# Engineering a Minibinder for Holliday Junction Resolvase RecU

RecU target sequence: MSYANRGKWLESVITHVNQIYEMNNKAIIRKVPTDINYNTRTGKAFFKAKGMVDFVGISNGKMIAFDAKNTKGKSIPFNNIQPHQVDYLQKIKAHGGAAFLLIYFERYQELYALDIDEYVGLEETLDRKSIPYSYFENIEPVQSRNGIAFDYLDIM

Starting binder sequence: MLTPRQRARRRRRLEGYLDAARFNLGEIRAARRSPLPRREKRELIRYYRKFLRFAIELYRRTRR

All structures and binding effects here are computed predictions, not experimental measurements.

## Contacts along the binder's two helices

Step 1 substitutes A to G at position 20 and F to Y at position 23, which is predicted to weaken binding. In the starting design, both helix 1 residues rest against target G147, with F23 also reaching target N146. The variant cannot be placed reliably on the target, leaving the cause open.

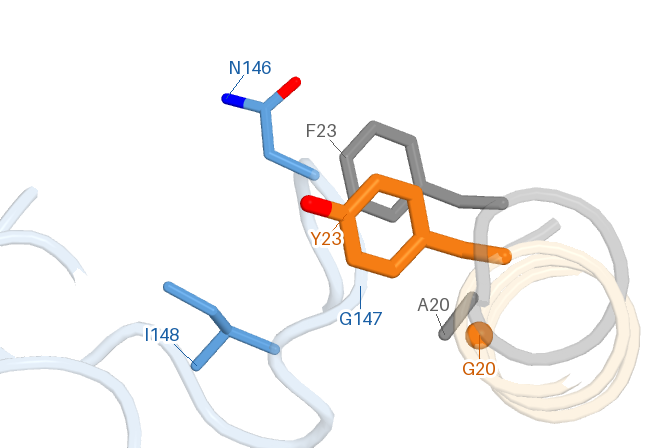
A to G at position 20 and F to Y at position 23 near target N146 and G147, with old side chains gray, new ones orange and target residues blue. These views use one predicted model apiece and draw its polar contacts as dashes; the discussion ignores those that don't recur across predictions.

Step 2 combines R to Y at position 5 with F to L at position 54. The predicted outcome is a loss of affinity. Binder R5 hydrogen-bonds to the backbone of target E137, while F54, on helix 2, covers target V13 and H16. No dependable structure emerges, and the two effects cannot be separated.

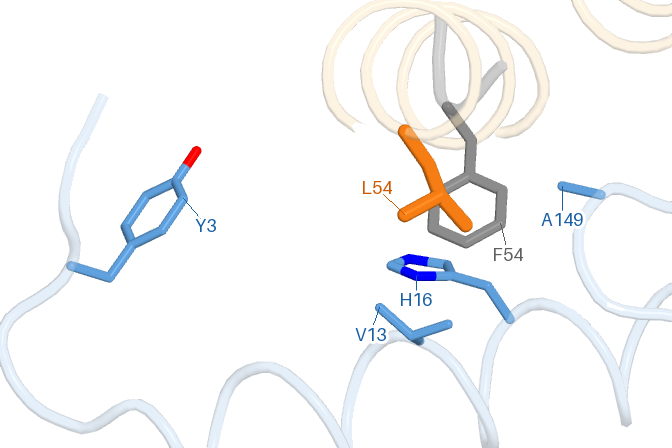
F to L at position 54 near target V13 and H16.

Think of step 3, F to K at position 23 with L to K at position 44, as a predicted upgrade. K23 keeps the packing against target G147 but gives up target N146. K44 grazes target M23, where leucine makes no lasting contact. Lysine may suit these partly exposed sites, although neither substitution can take sole credit. Both enter the running best.

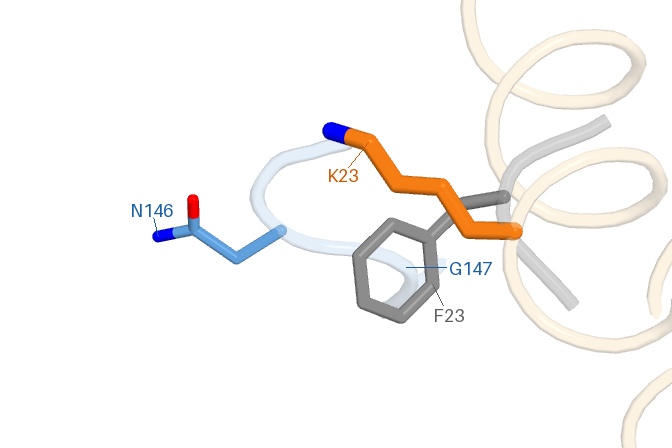
F to K at position 23 beside target N146 and G147.

In step 4, with R to K at position 13 and K to T at position 50, predicted recognition of the target is far poorer. R13 hydrogen-bonds to the backbone of target Y108 and Q109 and forms a salt bridge with target E110. K50 lies against target H16 and hydrogen-bonds to target Q19. Shorter side chains might miss these partners, but the variant's placement is uncertain.

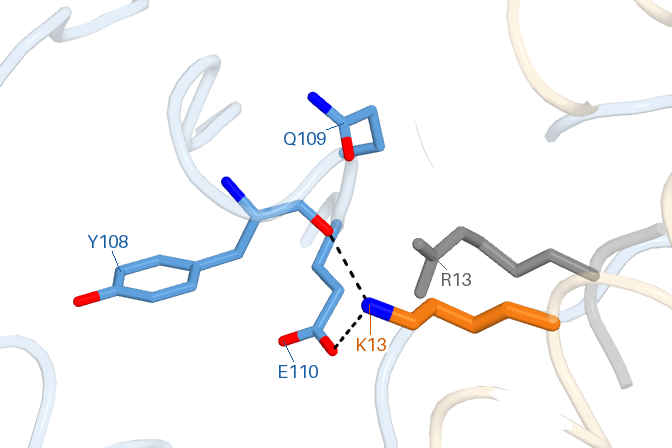
R to K at position 13 beside target Y108, Q109 and E110.

With K to V at position 44 and L to W at position 58 in place, step 5 falls far below the running best in modelled binding. K44 only brushes target M23, whereas L58 nestles against target W9 and F150. Tryptophan may be too bulky there, though no trustworthy structure confirms this.

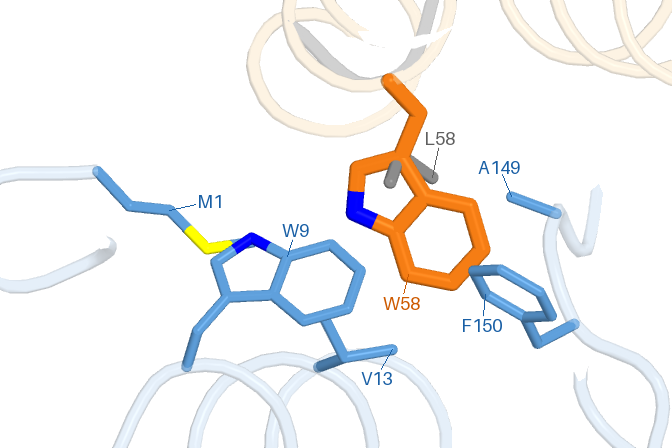
L to W at position 58, laid onto the earlier design's pose, near target W9 and F150.

The step 6 variant, Y to L at position 17 with Y to F at position 47, is predicted to bind worse. Y17 contacts target A149, and Y47 contacts target M23. One loses its ring and the other its hydroxyl, and the unresolved complex does not show which matters.

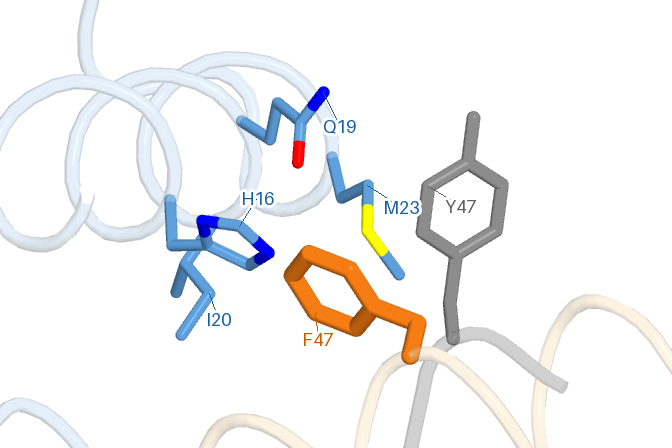
Y to F at position 47 near target I20 and M23.

## Around the target helix from V13 to M23

Step 7, F to Y at position 51, is expected to render the binder far less potent. F51 packs against target Q19, I20 and M23. The variant has no convincing bound arrangement, but a plausible cost is burying a hydroxyl, which must shed water, against a largely nonpolar surface.

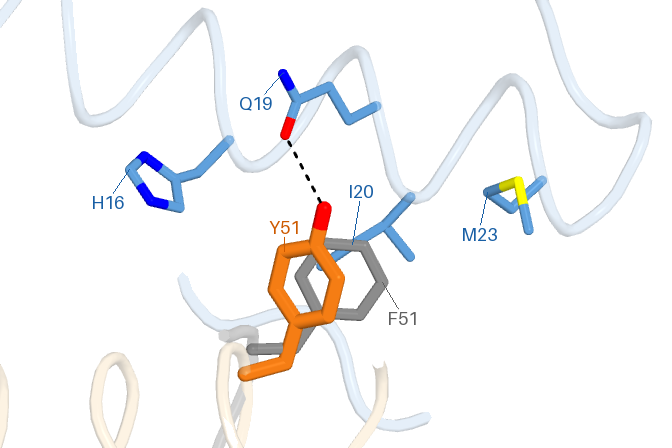
F to Y at position 51 among target Q19, I20 and M23.

For step 8, F to Y at position 54, the prediction is a large loss of affinity. Phenylalanine sits on target V13 and H16, while tyrosine's placement is unresolved. Since only a hydroxyl is added, this site seems intolerant of extra polarity or length.

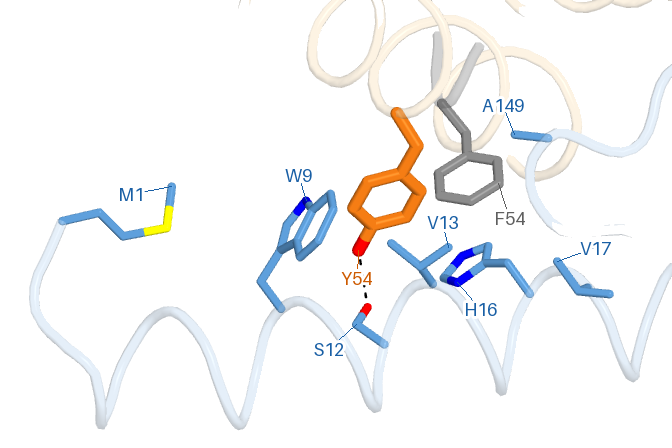
F to Y at position 54 near target V13, H16 and V17.

Step 9, K to I at position 23 with F to Y at position 51, amounts to a large predicted downgrade. What becomes of their contacts with target G147, Q19, I20 and M23 is unclear. Step 7 suggests that the tyrosine is enough to explain the loss, so little can be concluded about isoleucine.

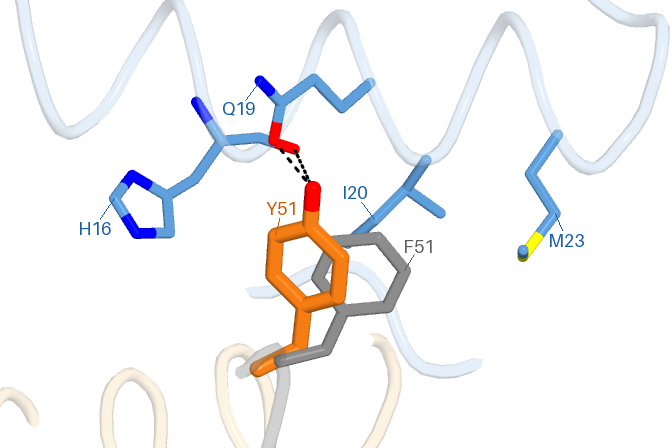
F to Y at position 51 facing target H16, Q19, I20 and M23.

In step 10, K to F at position 50, computed recognition is much poorer. Lysine offers a flexible hydrocarbon stem to target H16 and an amino group to target Q19. Phenylalanine cannot supply that hydrogen bond, a possible explanation in the absence of a reliable complex.

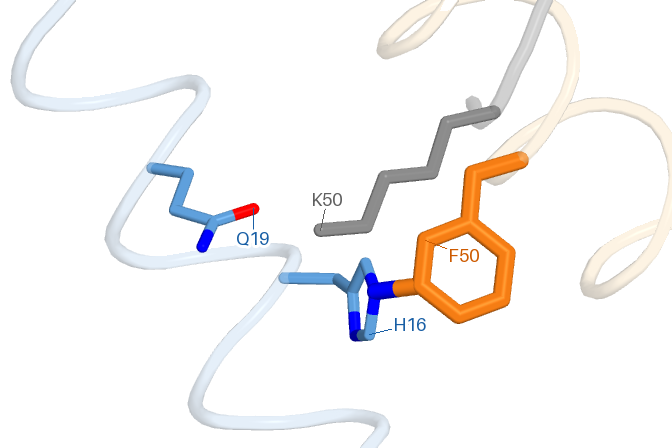
K to F at position 50 beside target H16 and Q19.

## The start of helix 1 and the central interface

With R to L at position 5 in place, step 11 is predicted to outbind the running best by a wide margin. Leucine keeps the packing against target E137 but loses the hydrogen bond to its backbone. Elsewhere, binder Q6 gains a hydrogen bond to target Y133, and binder R9 loses its salt bridge with target E110. A compact nonpolar side chain may let this end of the helix settle more favorably. L5 is carried forward.

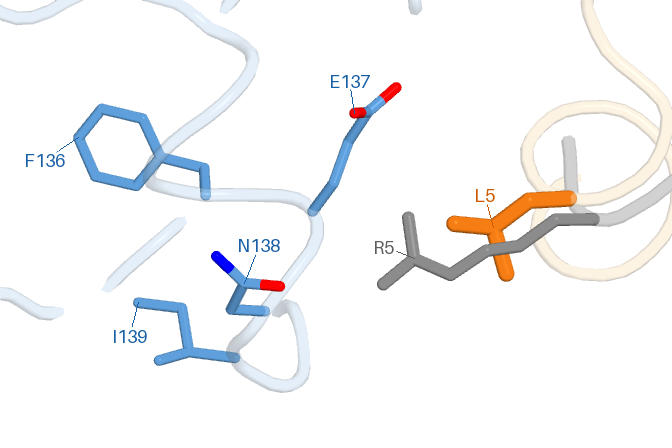
R to L at position 5 near target F136, E137 and I139.

The step 12 variant, G to S at position 16 with K to H at position 50, binds far worse in the prediction. G16 just reaches target S144. Serine might crowd that spot, or histidine might fail to replace lysine at target H16 and Q19; the model is too uncertain to say.

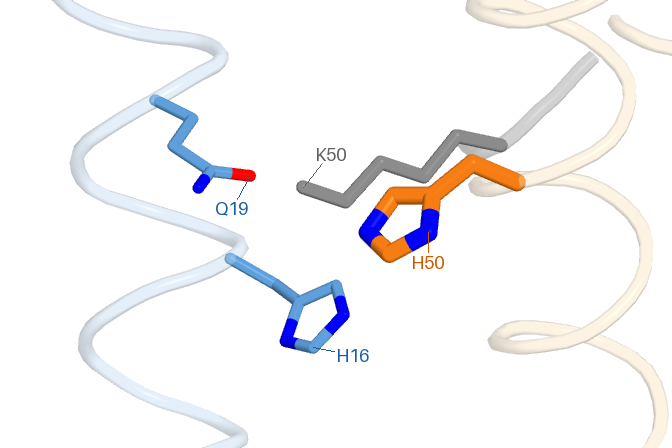
K to H at position 50 beside target H16 and Q19.

Step 13 applies F to Y at position 51 to the running best, now carrying L5, and is expected to make it much less potent. Y51 hydrogen-bonds to target Q19 and packs against target H16 and I20, but leaves target M23. Binder Q6 also loses its bond to target Y133. The new hydrogen bond apparently fails to repay these costs.

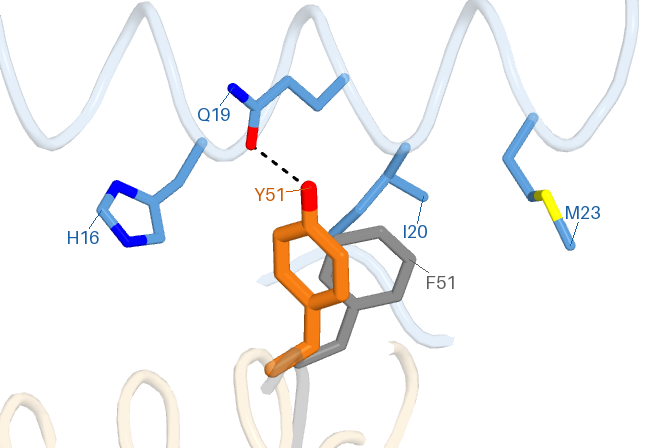
F to Y at position 51 with target H16, Q19, I20 and M23.

For step 14, L to R at position 58, the computed outcome is a steep loss of affinity. The variant's position on the target is doubtful, but a charged group probably fits poorly where leucine meets the rings of target W9 and F150.

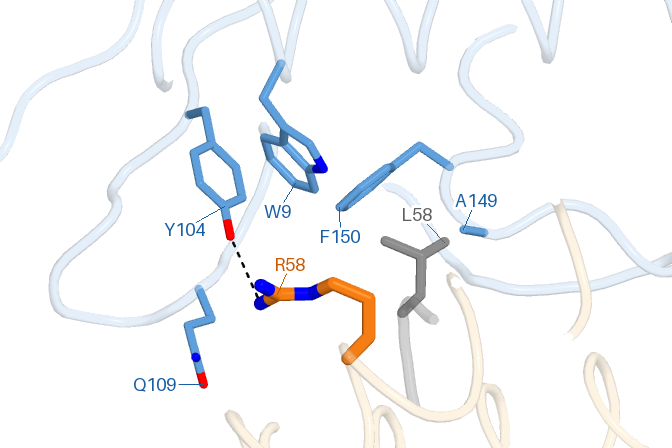
L to R at position 58 near target W9, Y104 and F150.

## The target loop from S144 to F150

Consider step 15, A to G at position 20 alone, a predicted downgrade. Without the methyl group, packing against target G147 dwindles to a light touch, and binder K23 loses its contact there. Binder G16 gains a backbone hydrogen bond to target S144, which binder Y17 also now touches. Alanine likely helps by both filling space and stabilizing the helix.

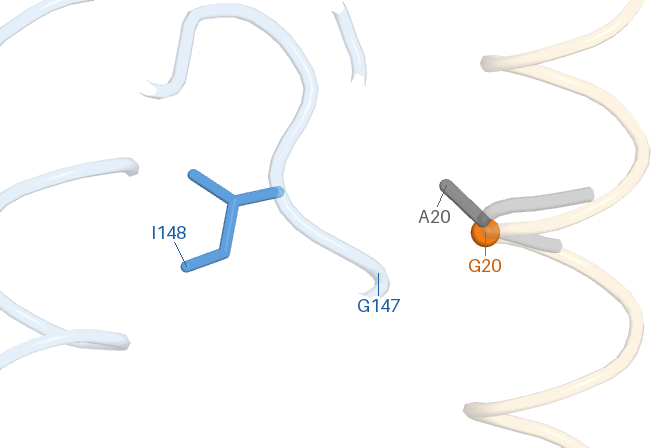
A to G at position 20 beside target G147 and I148.

In step 16, Y to F at position 17, predicted recognition is better. The ring keeps its contact with target A149 and adds target F150. Binder A20 now also reaches target A149, and binder F54 reaches target V17. Removing the hydroxyl may allow a closer fit to this nonpolar patch. F17 joins the running best.

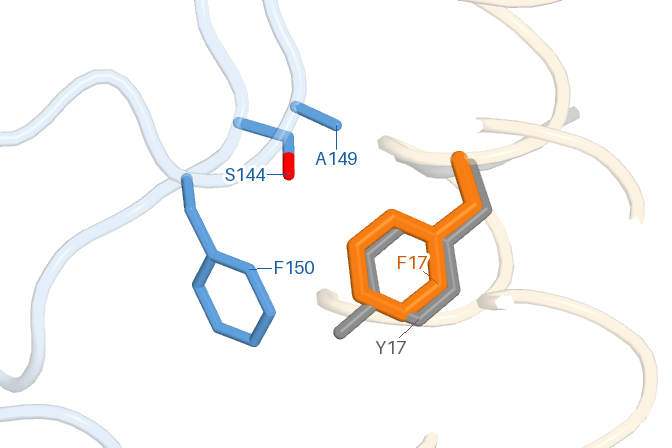
Y to F at position 17 near target S144, A149 and F150.

## The binder's ends and the face of helix 2

With L to V at position 2 and T to K at position 62, step 17 underperforms the running best in computed binding. Position 2, in a loop, loses its faint contact with target Y108, while position 62 still skims target Q109. Binder Q6 stops packing against target Y133, and binder R61 loses its backbone hydrogen bond to target Q109, suggesting an indirect cost.

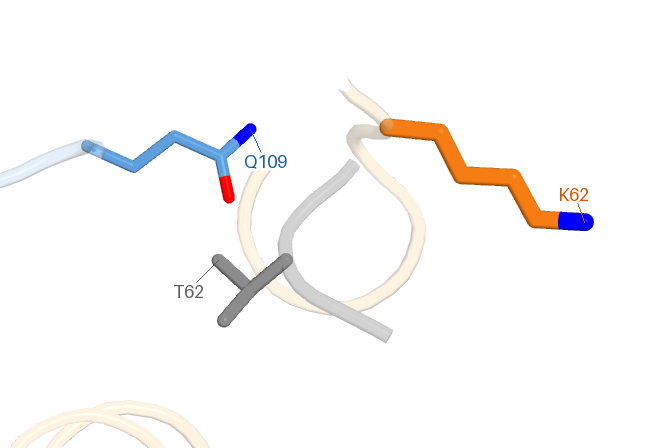
T to K at position 62 beside target Q109, with the old binder laid onto the new pose.

The step 18 variant, F to V at position 54, is predicted to bind far worse. Phenylalanine spans target V13, H16, V17 and I20, of which valine reaches only V13. Binder L5 and Q6 also lose packing. Binder R13 gains a salt bridge with target E110 and binder K23 reaches target N146, but these apparently cannot replace the ring's broad coverage.

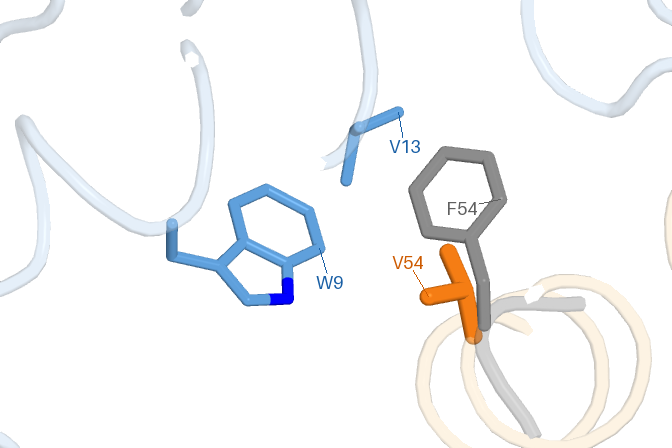
F to V at position 54 near target W9 and V13, with the old binder laid onto the new pose.

Step 19, F to Y at position 51 with F17 now present, is expected to lower binding potency. Y51 packs against target H16 and I20 and hydrogen-bonds to the backbone of target A149, giving up target Q19 and M23. Even with a different partner, the hydroxyl seems a poor trade for phenylalanine's packing.

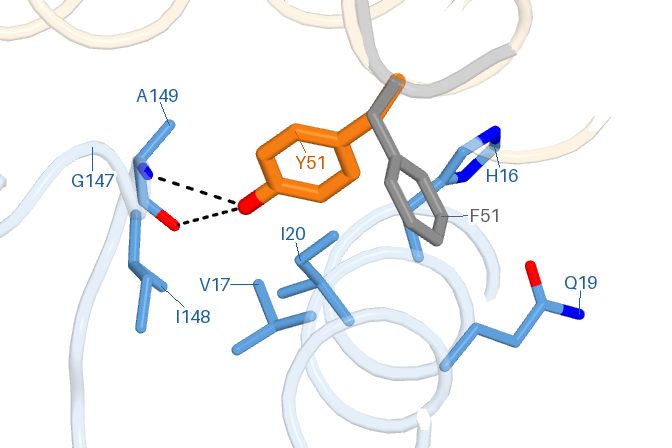
F to Y at position 51 near target H16, I20 and A149.

## The interface as a whole

The overall best design comes from step 16 and is predicted to bind far better than the start, through a confidently modelled interface. It carries R to L at position 5, Y to F at position 17, F to K at position 23 and L to K at position 44.

Final binder sequence: MLTPLQRARRRRRLEGFLDAARKNLGEIRAARRSPLPRREKREKIRYYRKFLRFAIELYRRTRR

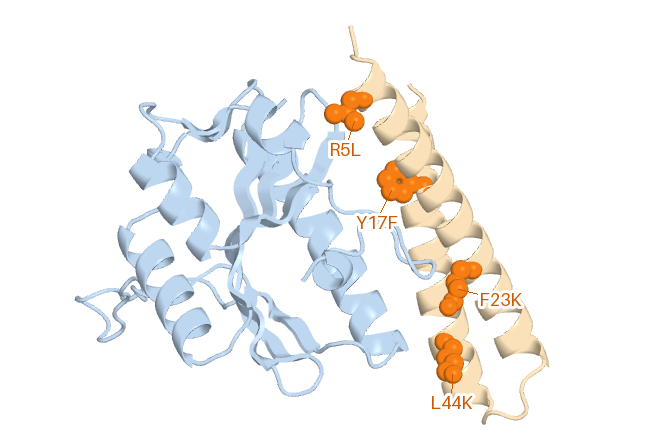
The final complex, with the target pale blue, the binder pale orange and side chains that differ from the start as orange spheres.

The predictions favor a nonpolar core: binder F51 and F54 against the target helix from V13 to M23, L58 against target W9 and F150, and F17 and A20 against the target loop at G147, A149 and F150. At the edges, they prefer leucine to arginine at position 5 and favor lysines 23 and 44, tested as a pair.

Polar side chains surround this core. Binder K50 reaches target Q19, Q6 bonds to target Y133, R9 and R13 engage the target backbone, and R12 pairs with target E140. Of these, only K50 is tested alone, and every variant replacing it fares far worse.

The predictions argue against hydroxyls on rings 17, 51 and 54, a small side chain at 54, arginine at 58 and glycine at 20. In the core, they favor close nonpolar packing over an added hydrogen bond.